# Designing a minibinder against the TrpR-like protein YerC/YecD

The target is YerC/YecD, a TrpR-like protein from Candidatus Curtissbacteria, or possibly one domain of it. Its binding site is mostly helical, with hydrophobic side chains flanked by charged ones.

Target sequence: MPQVSRRKLPREIEEKIKASFYEAISVVKGDKESELFLRDLLTPTERVMIPKRLAIAILLSKGWTNSMICSRLNVTNSTVASVVRTFEASEGFKTVIDKLQKNEAWRSLWQDIESLLYRFSLPGRVFIEEGAIKHKLGLKKKTLA

Starting binder, with three helices and 63 residues: SDSALLFFIKMFLKDLVIQNAKSPEQAKEALKELEETYNKFKRGEISFNEALKEFSKVLRKLQ

Structure prediction before any mutation:
Amino acid sequence: MPQVSRRKLPREIEEKIKASFYEAISVVKGDKESELFLRDLLTPTERVMIPKRLAIAILLSKGWTNSMICSRLNVTNSTVASVVRTFEASEGFKTVIDKLQKNEAWRSLWQDIESLLYRFSLPGRVFIEEGAIKHKLGLKKKTLA
Amino acid sequence: SDSALLFFIKMFLKDLVIQNAKSPEQAKEALKELEETYNKFKRGEISFNEALKEFSKVLRKLQ
């Protein structure tokens, strides 16, 4: 294994940084402030991947297998496995998802998302290169923000 | 917060639209509707649940 970096922060400091981040999230008020905060905080890659990680957790809660999620959501097995480990050990995902599953509009939206994912999956394709799919449809890849 | 959650859902749906739209015109219209729905929510014109229902309508048009 590579040598662990000596620049790793003490555990107590890492926990304080995490707690400070959670506090910042909780005090952001107003929809405009929330959007600006997230756009400034997240890299373009994170803006694409973080919503997908949430989607993976929701689909897992609905009984989707890792294989189905990989193929239908165009994510790697490594990404799904990471979310599975977090989901199995977590109270945060379960708490939020359980609360949201009581919401009828939320359930209806995710039923529509699942239906779309089932219909547009292309077996044996399309690897994770987004440009190939969008080029086939005449669309250029865009950074989603 | 509802705002942060809705922002992430909007971003996921935008990616879903781009990957699954049948034409550039359908994609452009769907993306416009997602963004306008989110903006209405930010302006307080619709509720969180109303925004989710509008998102559902956009997705049904792709089917």

All structures and binding effects here come from computation, not measurement. Each trial makes substitutions in the template, the best binder so far.

## Ser1Ile and Leu59Gly

What comes of changing the binder's first residue and a leucine in helix 3?

Predicted affinity falls sharply, and the model cannot place the binder reliably. Ser1 only grazes target Ser34, whereas Leu59 rests against target Asp112 and Ile113. Glycine removes that side chain and favors helices poorly, making it the likelier cause.

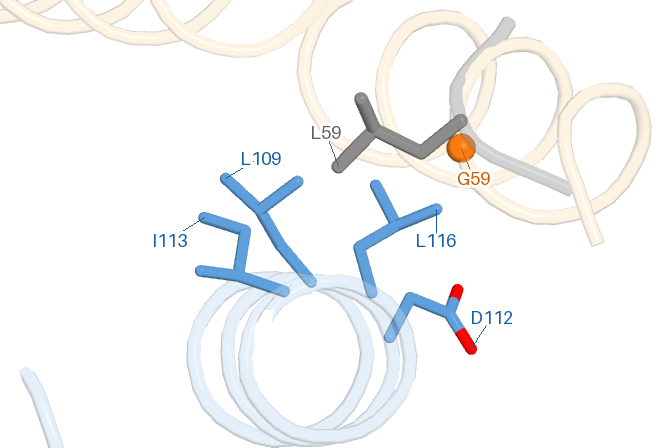
Leu59Gly near target Asp112, Ile113 and Leu116, with the old side chain gray, the new one orange and target residues blue. Throughout, dashed lines are the polar contacts of just the one model drawn; only those that persist from model to model count as bonds in the text.

## Phe12Tyr and Phe41Trp

How do larger aromatics fare in helices 1 and 2?

Predicted affinity falls. Tyr12 keeps the phenylalanine's contacts with target Ala55, Leu73, Trp110 and Ile113 and adds Pro51, but its hydroxyl may be costly to bury among these nonpolar groups. Trp41 also retains little of the contact with target Asp31, so either could be responsible.

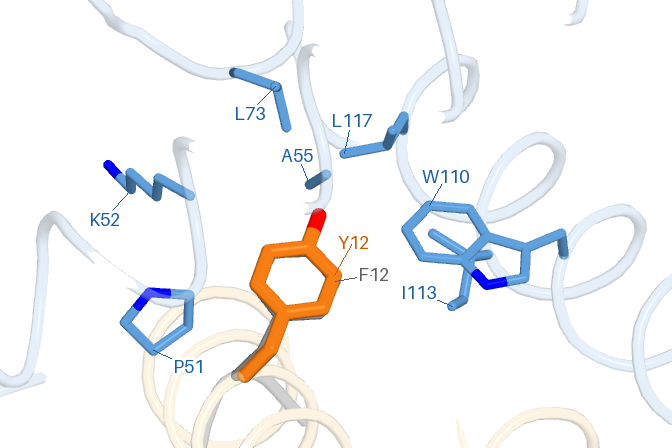
Phe12Tyr among target Pro51, Ala55, Leu73, Trp110 and Ile113.

## Phe12Ser and Asn49Tyr

What if one interface side chain shrinks while another grows?

There is a large fall in predicted affinity, with no dependable binding pose. Serine probably leaves the hydrophobic pocket around binder Phe12 unfilled. In helix 3, tyrosine replaces an asparagine that hydrogen-bonds to target Asn103 and touches Ala105, which could add to the loss.

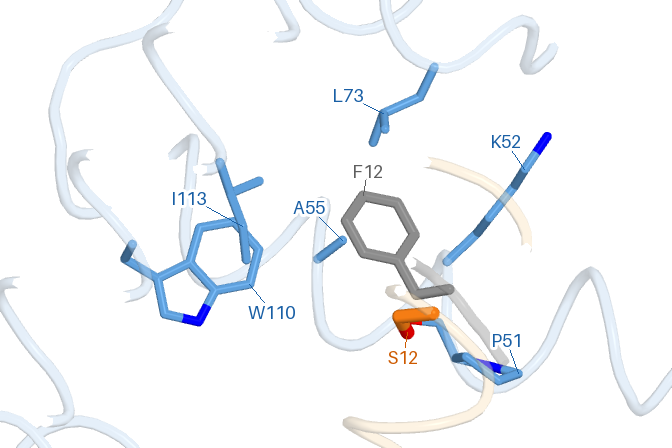
Phe12Ser with target Ala55, Leu73, Trp110 and Ile113.

## Phe8Lys, Ser23Gln, Phe41Val and Gln63Arg

What follows from substitutions spread along the binder?

Predicted affinity falls steeply, and the binder's position becomes uncertain. Phe8, in helix 1, lies against target Leu38, Leu42, Ile50 and Pro51, where a lysine's charge would be hard to bury. Ser23 has no lasting target contact, but Phe41 meets target Asp31 and Gln63 hydrogen-bonds to the backbone of target Asp112, so lysine may not act alone.

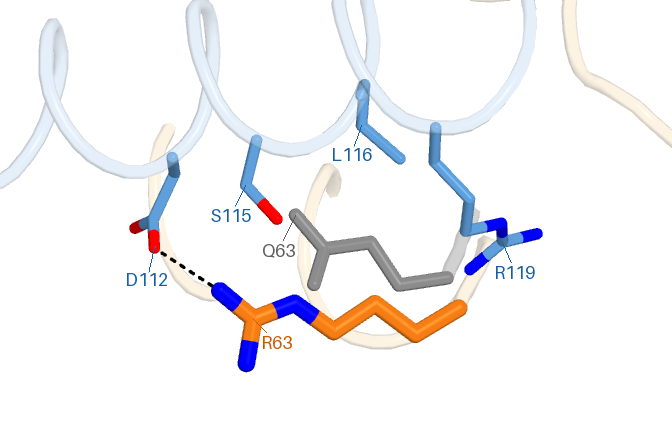
Gln63Arg near target Asp112, Ser115, Leu116 and Arg119.

## Phe55Tyr and Leu62Pro

How does helix 3 respond to a tyrosine and a proline?

Predicted affinity holds about level. Tyr55 makes fuller contact with target Leu109, while Pro62 gives up the leucine's contact with target Leu116. These effects may cancel, and proline probably disrupts little so near the chain's end.

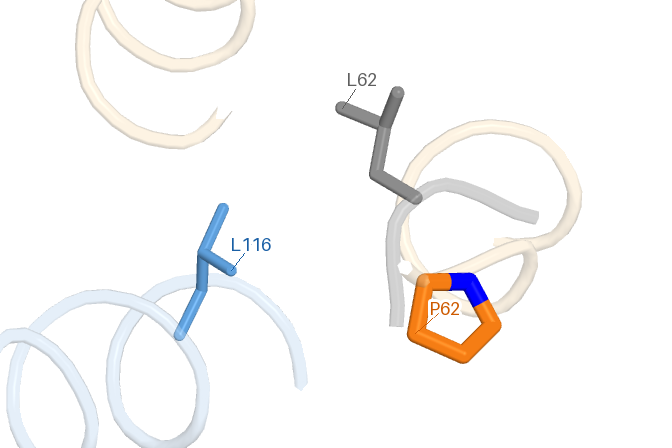
Leu62Pro beside target Leu116.

## Leu5Asp and Lys22Glu

What do acidic residues do in helix 1 and the following loop?

They bring a fall in predicted affinity. Leu5 nestles against target Leu100 and Trp106, a nonpolar surface that the short, charged aspartate no longer engages. Position 22 also trades contact with target Phe120 for a glancing one with Ile133.

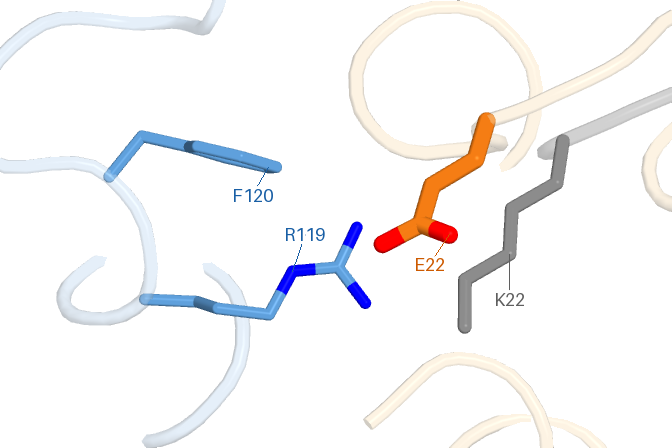
Lys22Glu near target Arg119 and Phe120.

## Phe8Tyr and Tyr38Asn

What happens when two aromatic positions become more polar?

Predicted affinity falls. Tyr8 keeps target Leu38 and Ile50 but loses Leu42 and Pro51, perhaps because its hydroxyl suits this patch poorly. Asn38, in helix 2, only brushes target Glu35. Binder Asp15 loses its salt bridge to target Lys52, though the backbone of binder Leu62 gains a hydrogen bond to target Arg119.

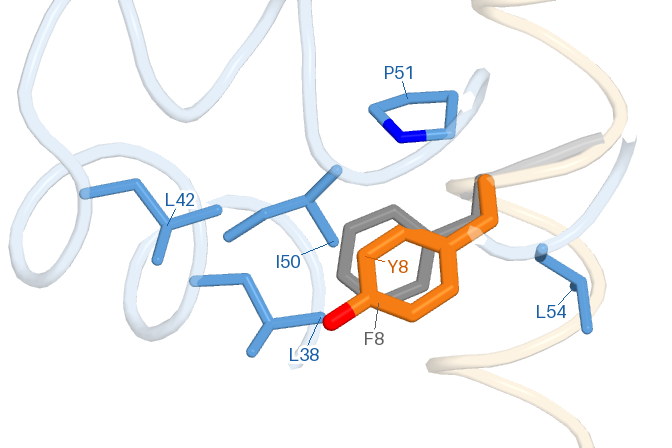
Phe8Tyr among target Leu38, Leu42, Ile50 and Pro51.

## Ser3Asn and Phe41Arg

What is the effect of changing two neighbors of target Asp31?

Predicted affinity hardly moves. Asn3 loses the serine's hydrogen bonds to target Asp31 and Ser34, and Arg41 leaves Asp31 despite their opposite charges. The old contacts may be worth little, or a new hydrogen bond from binder Gln63 to target Ser115 may compensate.

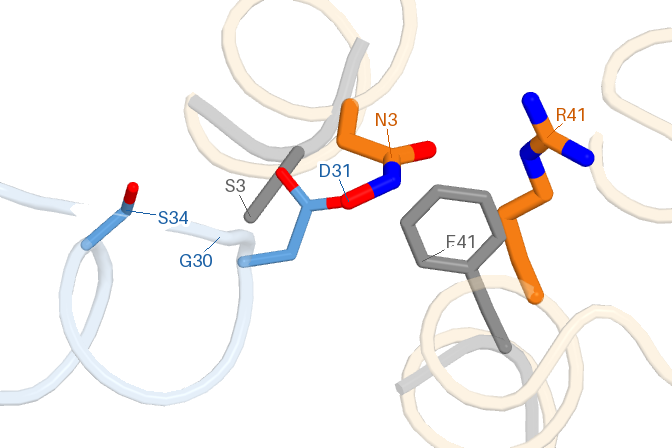
Ser3Asn and Phe41Arg near target Gly30, Asp31 and Ser34.

## Phe7Leu and Leu13Tyr

What if helix 1 loses a ring at one position and gains one at another?

Predicted affinity falls a long way, and no trustworthy complex emerges. Leucine may cover target Glu35 and Leu38 less well than Phe7 does, while tyrosine may crowd the spot where Leu13 meets target Ile113. The trial cannot separate these possibilities.

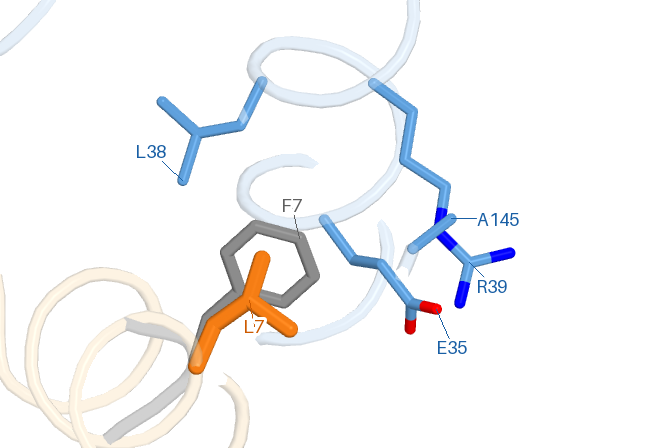
Phe7Leu laid onto the earlier design's pose, near target Glu35, Leu38 and Arg39.

## Asn20Met, Lys53Ile, Leu59His and Arg60Tyr

What results from one substitution in helix 1 and three in helix 3?

The fall in predicted affinity is large. Tyr60 loses the arginine's salt bridge to target Asp112 and hydrogen bond to Ser108. His59 shifts from target Ile113 to Leu116, and binder Leu16 also loses Ile113. Ile53 scarcely reaches target Ala105, while Met20 keeps the asparagine's contacts, so the damage probably centers on helix 3.

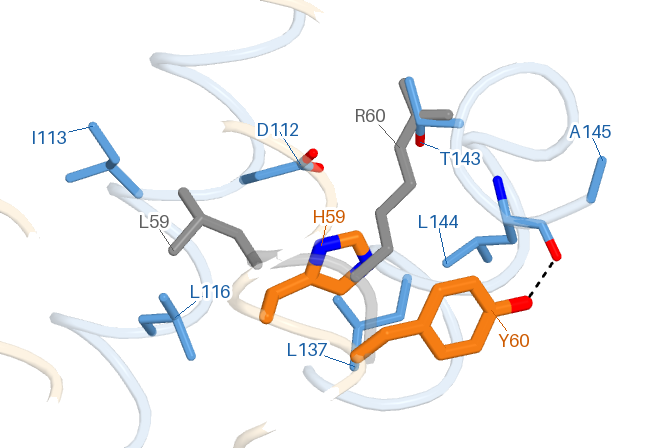
Leu59His and Arg60Tyr with target Asp112, Ile113 and Leu116.

## Phe7Trp and Lys14Arg

How does helix 1 take a bigger ring and a different positive residue?

Predicted affinity is essentially unchanged. Trp7 keeps target Glu35 and Leu38 and also reaches Leu42, suggesting spare room here. Position 14 stays clear of the target, and a new hydrogen bond from binder Ser3 to the backbone of target Asp31 brings no evident benefit.

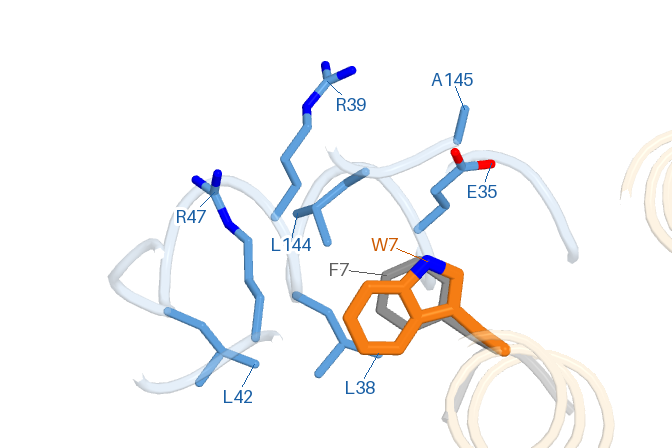
Phe7Trp beside target Glu35, Leu38 and Leu42.

## Leu5Glu and Pro24Ala

What about a longer acid at position 5, with alanine early in helix 2?

Again predicted affinity falls. Like aspartate, glutamate abandons target Leu100 and Trp106, although Ala24 gains a contact with target Lys136. The repeated pattern suggests that position 5 needs a nonpolar side chain.

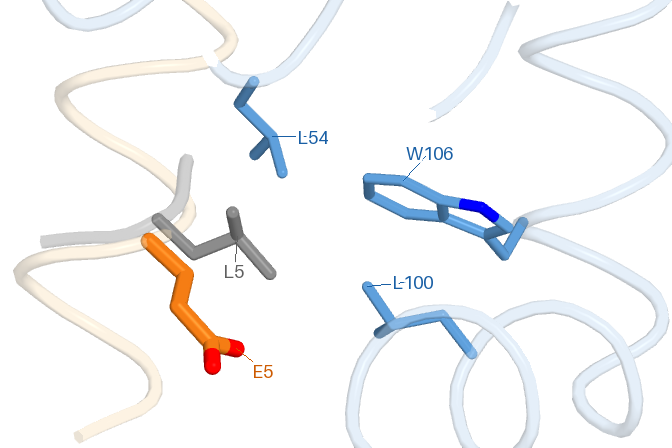
Leu5Glu near target Leu54, Leu100 and Trp106.

## Ser3Gly and Tyr38Ala

What does trimming side chains in helices 1 and 2 do?

Predicted affinity rises, and this design becomes the template. Gly3 replaces the serine's hydrogen bonds with one from its backbone to target Asp31, and Ala38 no longer reaches target Glu35. Binder Phe7 gains target Arg39, while binder Asn20 loses target Phe120. Less bulk may let the helices settle better, but the contacts do not clearly explain the gain.

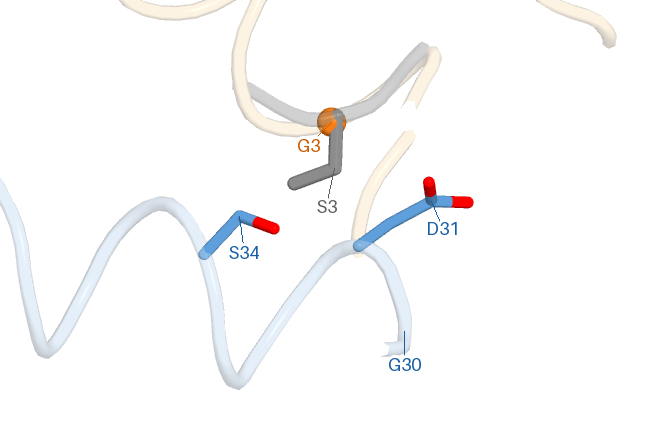
Ser3Gly near target Gly30, Asp31 and Ser34.

## Phe7Tyr and Leu62Tyr

How do tyrosines fare near both ends of the binder?

Predicted affinity rises, so both join the template. Tyr7 still lies against target Glu35, Leu38 and Arg39, a partly charged setting that plausibly suits a hydroxyl. Tyr62 keeps target Leu116 and a backbone hydrogen bond to Arg119. Binder Asn20 regains target Phe120, but neither tyrosine finds a new partner, leaving the cause unclear.

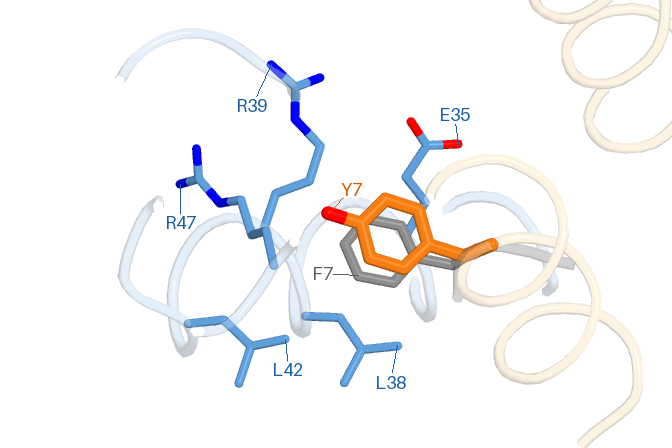
Phe7Tyr beside target Glu35, Leu38 and Arg39.

## Ile18Val and Lys22Arg

What comes of conservative substitutions in helix 1 and its loop?

Predicted affinity stays much the same. The shorter Val18 loses target Lys134, and position 22 moves from grazing target Ile128 to sitting near the like charge of Arg119. Neither looks helpful, so their small effect suggests that these contacts are peripheral.

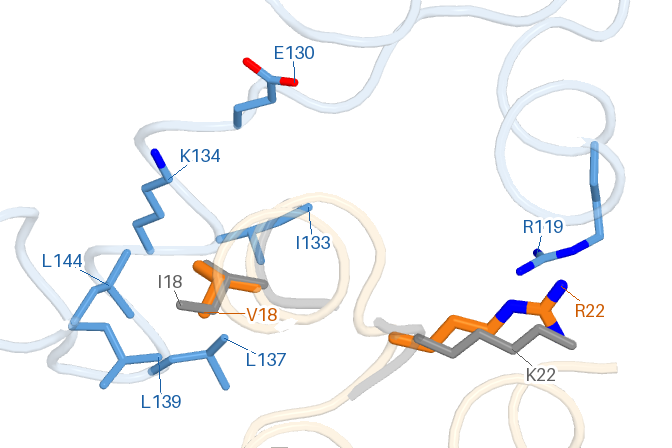
Ile18Val and Lys22Arg with target Arg119, Ile133 and Lys134.

## Gln19Met and Ala38Tyr

What if methionine enters helix 1 and tyrosine returns to helix 2?

Predicted affinity falls markedly. Met19 exchanges the glutamine's faint contacts for a firmer one with target Phe120, Tyr38 meets target Glu35 again, and binder Phe8 gains target Leu42. These added contacts do not explain the loss, but the earlier rise with Ala38 makes the restored bulk a suspect.

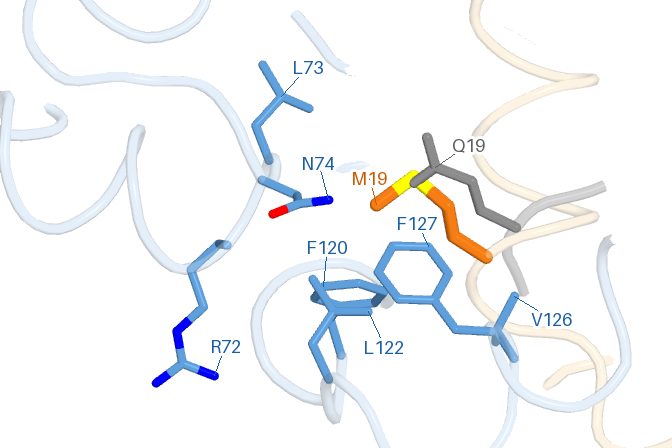
Gln19Met near target Arg72, Leu73, Asn74 and Phe120.

## Phe8Leu, Asp15Ser, Gln19Met and Asn20Val

How does a broader reworking of helix 1 turn out?

Predicted affinity rises, and all four substitutions are carried forward. Leu8 keeps target Leu38 and Pro51 and trades Ile50 for Leu54. Ser15 gives up a salt bridge to target Lys52, but hydrogen-bonds to Glu130, which the aspartate probably repelled. Met19 rests on target Leu73 and Phe120, and Val20 offers Phe120 a nonpolar neighbor.

Elsewhere, binder Met11 gains target Arg47, binder Phe12 gains target Pro51, and binder Lys14 hydrogen-bonds to the backbone of target Thr143. No substitution can take sole credit, though methionine's presence here points further to Tyr38 in the previous fall.

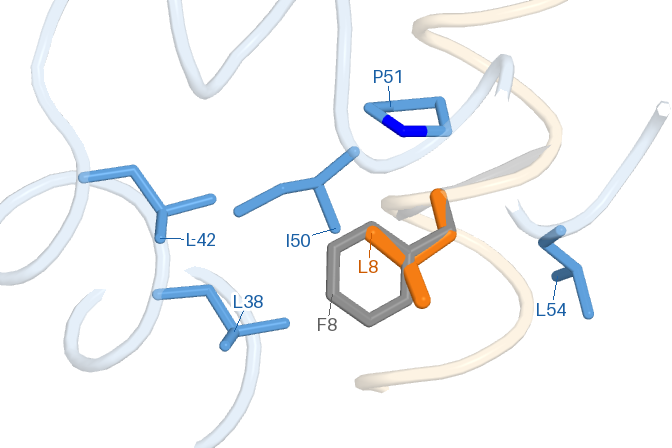
Phe8Leu among target Leu38, Ile50, Pro51 and Leu54.

## Leu5Ile and Leu8Met

What happens when other hydrophobic residues replace two leucines in helix 1?

Predicted affinity shows no real change, so the template stays. Ile5 keeps target Leu100 and Trp106, while Met8 keeps target Pro51 and exchanges Leu38 and Leu54 for Ile50. Binder Ile9 and Phe55 gain target Trp110 and Leu109, respectively. Nonpolar character seems to matter more here than exact shape.

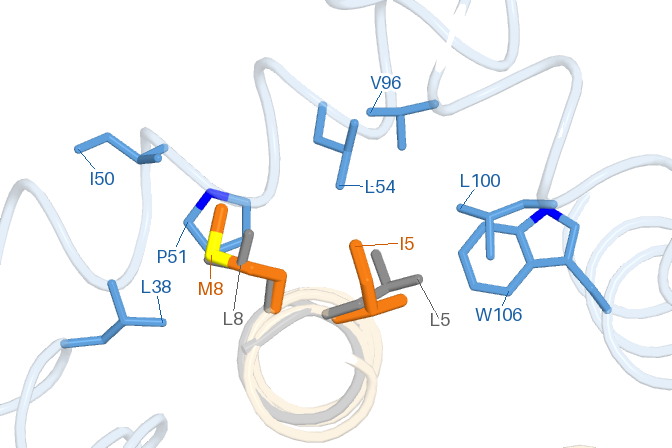
Leu8Met and Leu5Ile with target Leu38, Ile50, Pro51, Leu100 and Trp106.

## What does this target want from a binder?

The best design carries Ser3Gly, Phe7Tyr, Phe8Leu, Asp15Ser, Gln19Met, Asn20Val, Tyr38Ala and Leu62Tyr. Its predicted affinity is far above the starting binder's, and its interface is modelled with confidence.

Final binder: SDGALLYLIKMFLKSLVIMVAKSPEQAKEALKELEETANKFKRGEISFNEALKEFSKVLRKYQ

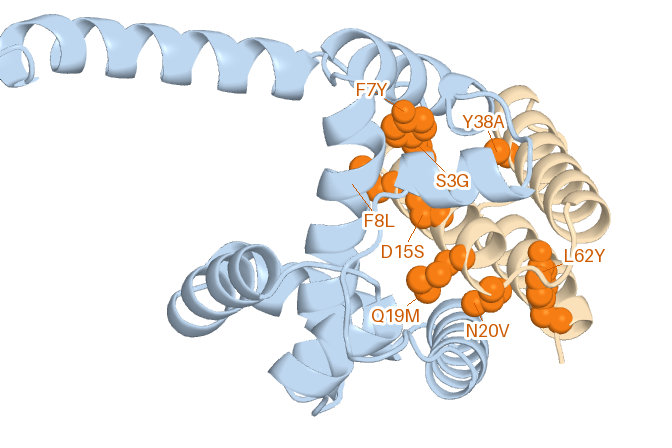
The final complex, with the target pale blue, the binder pale orange and side chains that differ from the start as orange spheres.

Since every trial combines substitutions, preferences at single positions are inferences. The predictions favor a hydrophobic face on binder helix 1: leucine or isoleucine at 5 against target Leu100 and Trp106, leucine or methionine at 8 by target Pro51, and phenylalanine at 12 in the pocket of target Ala55, Leu73, Trp110 and Ile113. Binder Leu13 and Leu16 also cover target Ile113, while Met19 and Val20 meet target Phe120.

At the polar margins, they favor an aromatic residue at binder position 7 and serine at 15 beside target Glu130. Helix 3 does best keeping Leu59 against target Ile113 and Arg60 paired with target Asp112. Small residues suit binder positions 3 and 38, while 41 and 62 appear tolerant.

The predictions argue against acids at binder position 5, charged or polar side chains at 8 and 12, glycine or histidine at 59, losing the arginine at 60, and tyrosine at 38.